Target, a 4-hydroxybenzoyl-CoA thioesterase domain protein from Sandaracinus amylolyticus: MDGAGGARMSGVDRGLREKPPDDAVIVDLEVPFHDVDPLLVAWHGHYYKYFEIARQALQRRHRVDAPDLVSLGFHWYVIETRSRHVSPLRYGEPFSVKAWFCERDPRIGIAYEVVSKKTGKRAARGVTVLVTTRPDGEMLLETPREILERISPS

Starting binder, a 93-residue minibinder: SLSEEQKKELEEVKKKLEKVLEELAKYDKVTANDIIQGLQKVADSNEGRKPVDLVYEVAHKIDELEDKAIEENGGYIAIDEAREIIKEVFEAQ

Modelled complex:
């Protein structure tokens, strides 16, 4: 749907277009041997692992990591992931992943930008969409205030 | 200094990219994401082959156009502009 009839500014579309804010979390990584194809180019599916590493750092900074959410009485479940790949990374290439919240209510959107530290070129953008549930699996229609207070911009 | 086999491979991939744009041209308005997702499908079907680098080069140029498209054309990219990018990238070979 998102690509068939023209542009729509959903949280995913916004996350794929936003520039990282100054306070985005940054993690530095290097393309490992096991992630590359025969041309030594990182296969795009492994970028989801790179996103998850940055997401963990973001969630820890904001005290909404898995243990934090459990102690507040909540869980986050991923309901959608998206990636967009625009230049390759090669074996051993150093790169950064930035992560930031692009949607905070009623769902959680975390956006990513992957940039080669060797070339300065963007390699990929990504978005993870999460819903908040209670421990029994009840999906919440909005983000609880306790979470919003932790992830709100200053 | 491309072999005849390499030239055939490049032309095959180029035609696949042109097909992506031909299908998208059926829609009134097309975004950078629409194009890049189509390019990704071609890249996936050519994983581990040399022309896939050119698919990503096209994707990178489309990605660079997105800010201009947002500012000047409602976030939409003209299909003919994308066709010119494919032409430029593959002619540089």
């Amino acid at each position: 749907m998102d690509g068939a009839g023209g542009a729509r500014m959903s949280g995913v579309d916004r996350g794929l277009r936003e520039k990282p804010p100054d306070d985005a979390v940054i993690v530095d990584l290097e393309v490992p041997f096991h992630d590359v194809d025969p041309l030594l180019v990182a296969w795009h599916g492994h970028y989801y692992k790179y996103f998850e590493i940055a997401r963990q750092a973001l969630q820890r900074r904001h005290r909404v990591d898995a243990p934090d959410l459990v102690s507040l009485g909540f869980h986050w479940y991923v309901i959608e992931t998206r990636s967009r790949h625009v230049s390759p990374l090669r074996y051993g290439e150093p790169f950064s992943v930035k992560a930031w919240f692009c949607e905070r209510d009623p769902r959680i959107g975390i956006a990513y930008e992957v940039v080669s530290k060797k070339t300065g070129k963007r390699a990929a953008r990504g978005v993870t969409v999460l819903v908040t549930t209670r421990p029994d699996g009840e999906m919440l229609l909005e983000t609880p205030r306790e979470i919003l207070e932790r992830i709100s911009p200053s | 200094s491309l072999s005849e086999e390499q030239k055939k491979e490049l032309e095959e991939v180029k035609k696949k990219l042109e097909k992506v744009l031909e299908e998208l041209a059926k829609y009134d308005k097309v975004t950078a994401n629409d194009i890049i997702q189509g390019l990704q499908k071609v890249a996936d079907s050519n994983e581990g082959r040399k022309p896939v680098d050119l698919v990503y080069e096209v994707a990178h140029k489309i990605d660079e156009l997105e800010d201009k498209a947002i500012e000047e054309n409602g976030g939409y990219i003209a299909i003919d502009e994308a066709r010119e990018i494919i032409k430029e990238v593959f002619e540089a070979q």

The site centers on a target strand and the loop that follows it, from R82 to P88. Around it lie the target's basic R17, R90, K121 and R122, and a patch containing D37, W43 and H44. The binder meets this surface with its second and third helices and the loop between them. All structures and binding outcomes here are computed, and none is measured. Each variant is compared with the baseline, the best design up to that point.

What's the likely effect of A59M?

Prediction: Likely a loss in binding. A59, in the binder's third helix, only grazes the target's H85 and V86. Methionine rests against V86, but the added contact does not pay, perhaps because a long side chain crowds this spot.

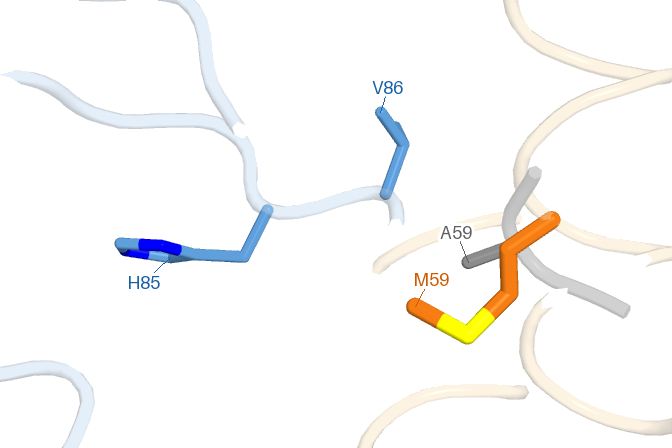
A59M beside the target's H85 and V86, with the old side chain gray, the new one orange and the target's residues blue. Each close-up shows one of several predicted models, with close polar atoms joined by dashes; a bond that most other predictions lack is treated as absent in the text.

Relative to the baseline, is the E47R variant a tighter or a looser binder?

Prediction: Tighter. The binder's loop residue E47 holds a negative charge near the target's negative D37. Arginine instead lies against the target's D37 and W43, and the binder's D44 gains contact with the target's H44. Relief of charge repulsion probably helps, as may the new packing. E47R enters the baseline.

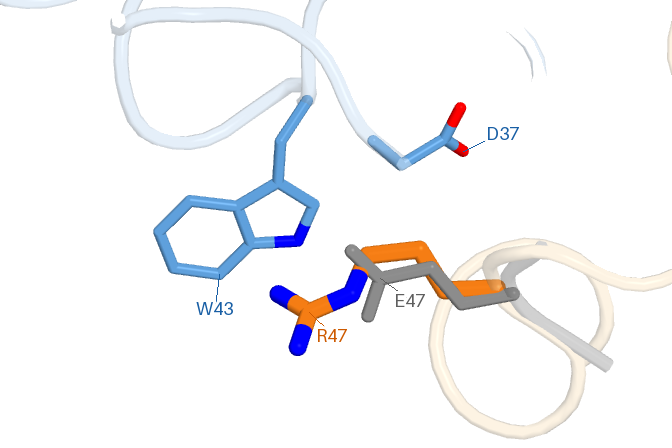
E47R with the target's D37 and W43.

Does Q40D leave the target bound more firmly than the baseline does?

Prediction: No, about as firmly. Glutamine and aspartate at this second-helix position both sit against the target's H85. The shorter, charged side chain makes no new interaction, and Q40 stays.

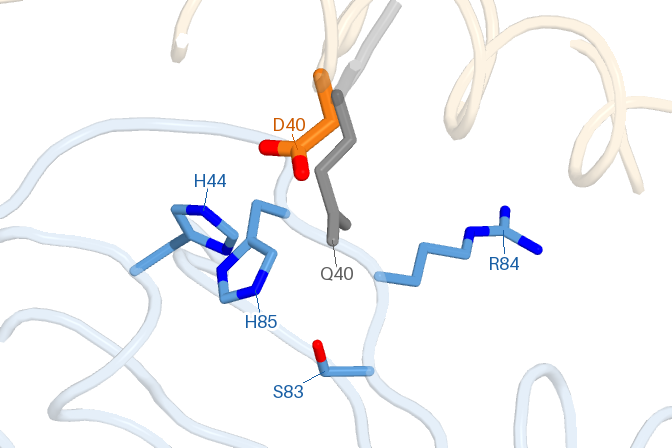
Q40D with the target's H44, S83, R84 and H85.

Is E66D+G75E an upgrade for binding?

Prediction: Yes, it's an upgrade. In the third helix, E66 touches the target's R17 and forms a salt bridge with R84, whereas D66 bridges to both. Loop residue G75 has no lasting contact, but E75 reaches the target's M9. Elsewhere, the binder's D67 pairs with the target's R122 and R125, and its Y27 meets M1, although D44 leaves H44. Better pairing with the arginines may matter, but neither replacement can be credited alone. Both are carried forward.

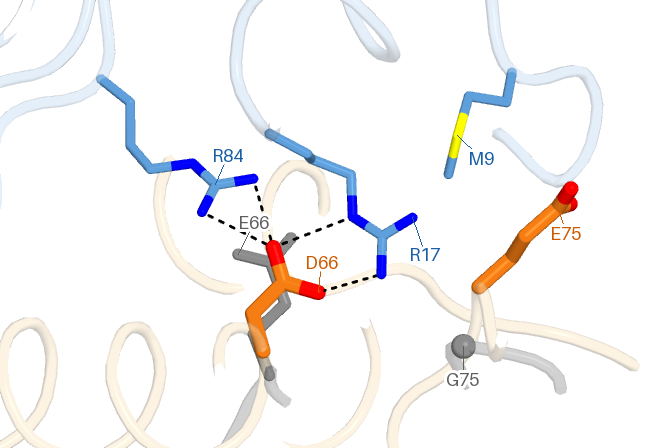
E66D+G75E with the target's M9, R17 and R84.

What's the likely effect of Y56N+D67S?

Prediction: Likely a large loss in binding. In the baseline's third helix, Y56 covers the target's H85, S87 and P88, while D67 pairs with R122 and R125. The variant cannot be placed reliably on the target, so its contacts are unknown. Removing a ring and a charge together plausibly costs too much, though their shares cannot be separated.

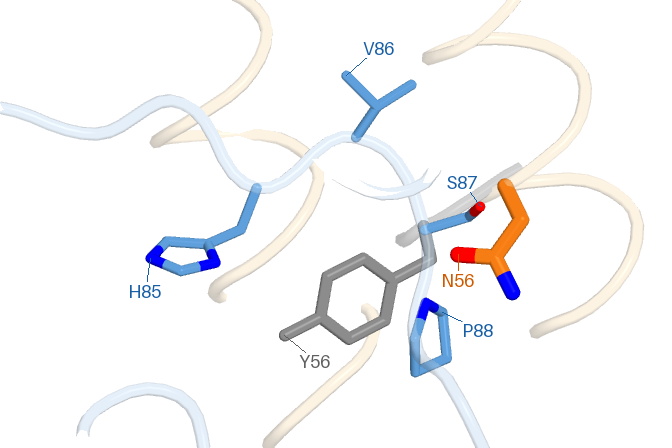
Y56N with the target's H85, V86, S87 and P88.

Does A59F+I70D make a tighter or a looser binder than the baseline?

Prediction: Looser. Phenylalanine touches the target's V86, as A59 does in this baseline, while the binder's I36 loses its contact with V86. Farther along the third helix, I70 lies against the target's R17, but aspartate makes no lasting contact. The binder's D66 gains a salt bridge to R125, yet crowding at 59, lost packing at 70, or both seem to outweigh it.

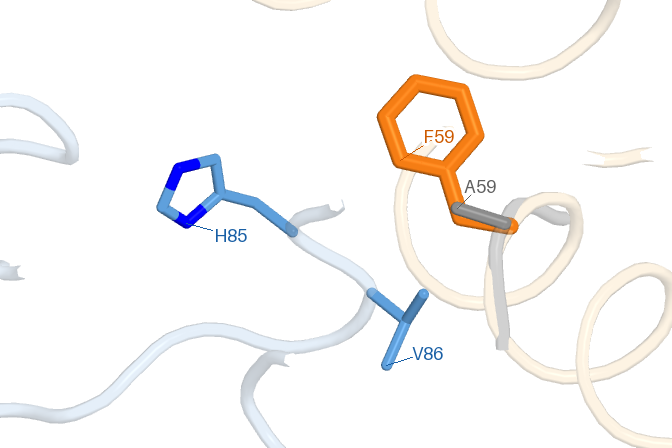
A59F with the target's H85 and V86.

Is the target held more firmly with Q40N?

Prediction: Yes, much more firmly. Q40 rests against the target's H44 and H85. Asparagine, one carbon shorter, keeps the H85 contact and adds a hydrogen bond to that residue's backbone. The binder's N33 also meets the target's L16, while its Y27 leaves M1. Aspartate is similar in length but brought no predicted gain, which suggests that both the short reach and the neutral amide matter. Q40N joins the baseline.

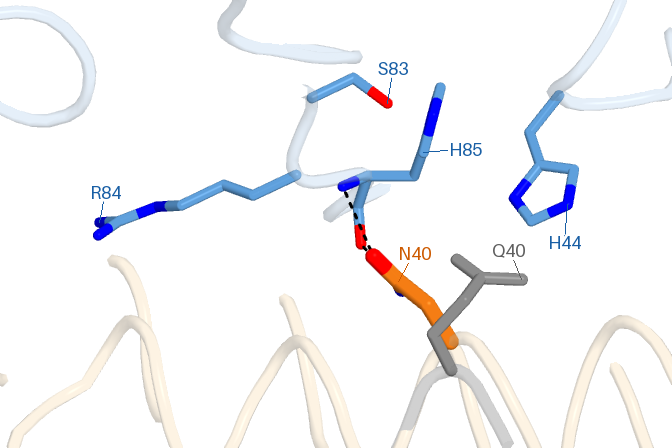
Q40N with the target's H44, S83, R84 and H85.

Is Y56F an upgrade over the baseline?

Prediction: No, it's a sideways move. Phenylalanine covers the target's H85, S87 and P88 just as tyrosine does, and also touches V86. The ring appears to do the work, with little need for the hydroxyl. Y56 stays.

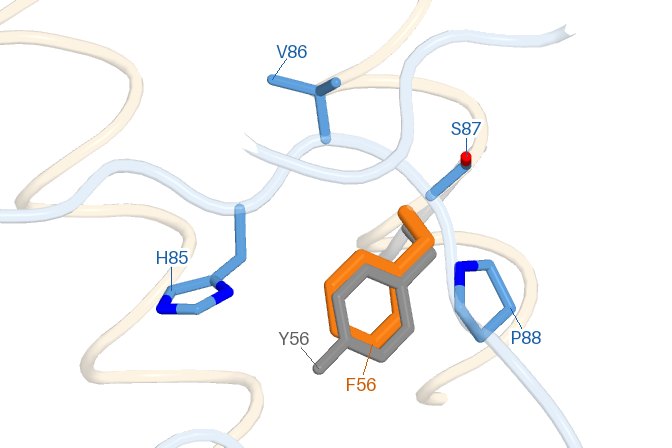
Y56F with the target's H85, V86, S87 and P88.

What is D67E likely to do to binding?

Prediction: Likely no real change. Either acid forms a salt bridge with the target's R122, whose flexible side chain can presumably accommodate both lengths. The binder's Y56 picks up a contact with the target's H44, but the baseline stands.

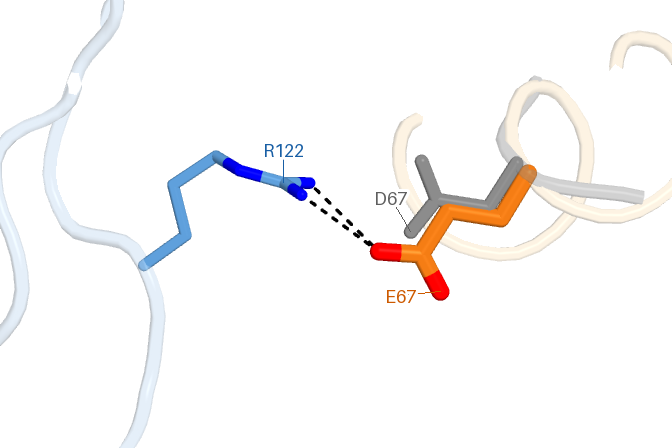
D67E with the target's R122.

Relative to the baseline, does the K50F variant bind more tightly or more loosely?

Prediction: More loosely. K50, early in the third helix, brushes the target's L39, and phenylalanine finds no stable partner. Elsewhere, the binder's A59 loses contact with the target's V86 and its D63 stops packing against R122, while Q37, Y56 and D63 gain other contacts. These mixed shifts do not clearly explain the result.

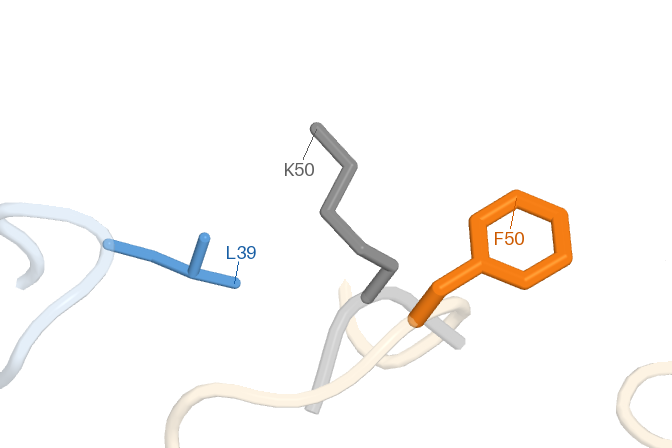
K50F with the target's L39.

Does R49Y leave the target bound more firmly?

Prediction: No, about as firmly. At this binder loop position, both arginine and tyrosine only skim the target's L39, so the side chain seems to matter little. The binder's Y56 gains the target's H44 while its R47 loses D37, and R49 is retained.

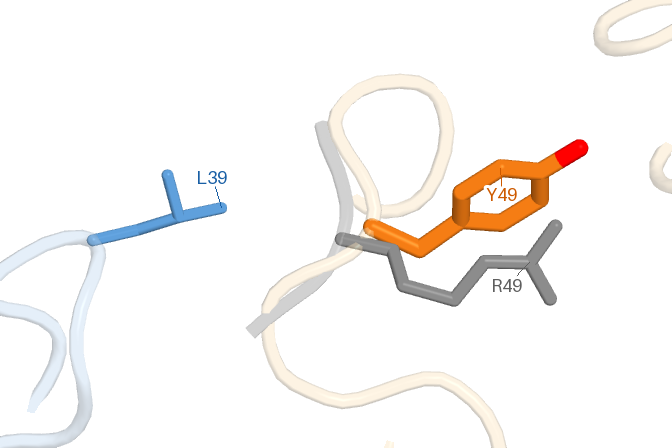
R49Y with the target's L39.

Would D63N+D66E be an upgrade for binding?

Prediction: No, it's a downgrade. D63, in the third helix, forms salt bridges with the target's R84 and R122. Neutral asparagine still lies against V86 and R122 and hydrogen-bonds to R122, but the bridges are gone. E66 keeps the pairing that D66 has with R17 and R84. The binder's N33 also loses the target's L16, while its Q37 bonds to the S83 backbone. The missing charge at 63 is the likelier cause, though it is not tested alone.

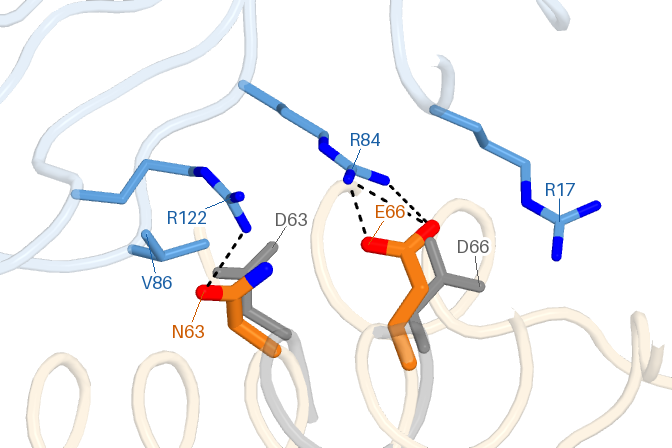
D63N+D66E with the target's R17, R84, V86 and R122.

What's the likely effect of Y56W?

Prediction: Likely a large loss in binding. Tryptophan keeps tyrosine's contacts with the target's H85, S87 and P88 and adds V86. However, the binder's N33 loses both L16 and its hydrogen bond to R84, and R47 loses D37, though D63 gains a bridge to R125. Since phenylalanine is tolerated, the larger ring system may be shifting the binder out of position.

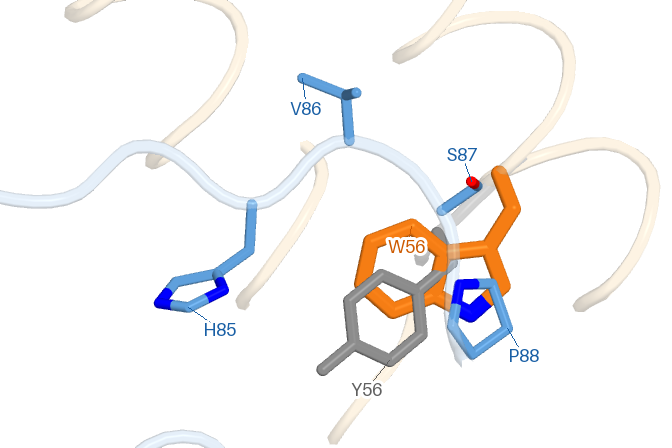
Y56W with the target's H85, V86, S87 and P88.

Is the N40Y variant a tighter or a looser binder than the baseline?

Prediction: Much looser. Tyrosine still touches the target's H85 but gives up asparagine's hydrogen bond to its backbone. Again the binder's N33 leaves L16 and its D63 gains R125. Glutamine and aspartate also lack that bond and trail asparagine, which points to its importance, and the ring's bulk may add to the cost.

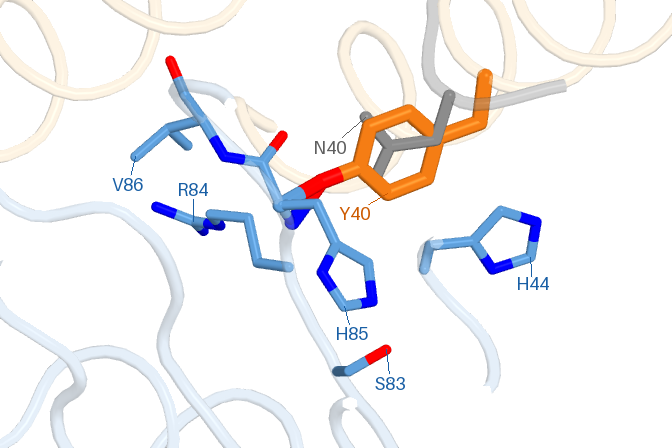
N40Y with the target's H44, S83, R84, H85 and V86.

Does H60E+D63E hold the target more firmly than the baseline does?

Prediction: No, less firmly. H60, in the third helix, touches the target's K121 and makes a backbone-to-backbone hydrogen bond with V86. Glutamate preserves that bond, touches S87 and forms a salt bridge with K121. E63 keeps the bridges to the target's R84 and R122 and adds R125, but no longer packs against R122. The contacts leave the result largely unexplained, and show that extra salt bridges need not improve predicted binding.

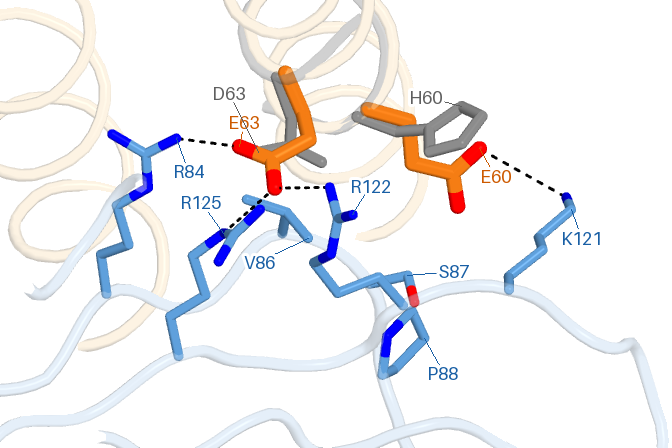
H60E+D63E with the target's R84, V86, S87, P88, K121, R122 and R125.

Is K50L+I70D an upgrade for binding?

Prediction: No, it's a downgrade. Leucine loses lysine's slight touch on the target's L39, and aspartate again gives up isoleucine's contact with R17. An arginine offers a hydrocarbon stem as well as a charge, which may be why isoleucine suits this spot. Either replacement could be responsible, since K50F alone also lowers predicted binding.

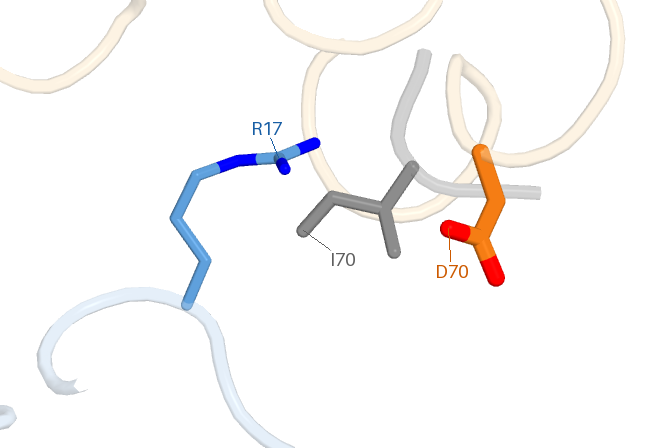
I70D with the target's R17.

What effect is A69E likely to have?

Prediction: Likely no real change. Alanine and glutamate at this third-helix position both make only glancing contact with the target's R17. No salt bridge forms, so the nearby opposite charge apparently adds little. A69 stays.

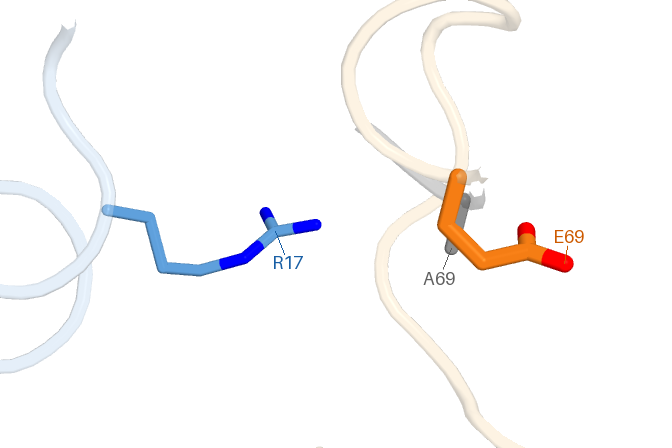
A69E with the target's R17.

Relative to the baseline, is A32Y+D63E tighter or looser?

Prediction: Much looser. In the baseline, A32 of the second helix just brushes the target's R84, while D63 bridges to R84 and R122 and lies against V86. The model finds no trustworthy arrangement for the variant. D63E keeps its bridges when paired with H60E, so tyrosine crowding R84 is a reasonable suspect, but an unproven one.

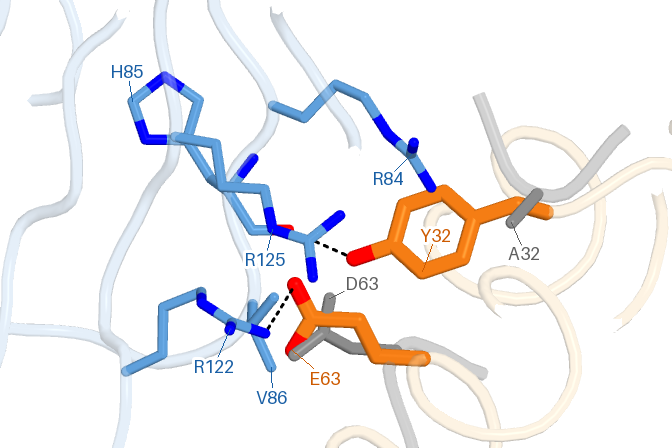
A32Y+D63E with the target's R84, H85, V86, R122 and R125.

The best design overall carries Q40N+E47R+E66D+G75E. It is predicted to bind far better than the starting design, and its interface is modelled with confidence.

Final binder: SLSEEQKKELEEVKKKLEKVLEELAKYDKVTANDIIQGLNKVADSNRGRKPVDLVYEVAHKIDELDDKAIEENGEYIAIDEAREIIKEVFEAQ

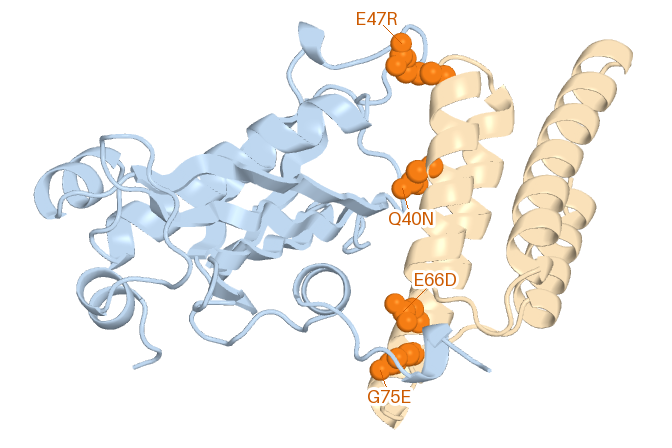
The whole final complex, with the target pale blue, the binder pale orange and the side chains that differ from the start as orange spheres.

What, then, does this target want from a binder? Along the target's R84 to P88 stretch, the predictions favor a close fit: asparagine at binder position 40 to bond with the H85 backbone, tyrosine or phenylalanine at 56 over H85, S87 and P88, and a small alanine at 59 beside V86. The binder's N33, I36 and H60 complete this center, although N33 and I36 are never varied.

Around it, the predictions favor complementary charge. Arginine at binder position 47 suits the target's D37 and W43. Aspartates at 63 and 66 and either acid at 67 pair with the target's R17, R84 and R122, and the binder's D53 pairs with R90. Isoleucine at 70 lies along the target's R17, and glutamate at 75, introduced only together with D66, reaches M9.

The predictions argue against tyrosine at 40, tryptophan at 56, bulk at 59, phenylalanine at 50 and an acid at 47. Less certainly, because the evidence comes from paired replacements, they discourage enlarging A32, replacing H60 or D63, and putting aspartate at 70. The replacements tried at the peripheral positions 49 and 69 make little predicted difference.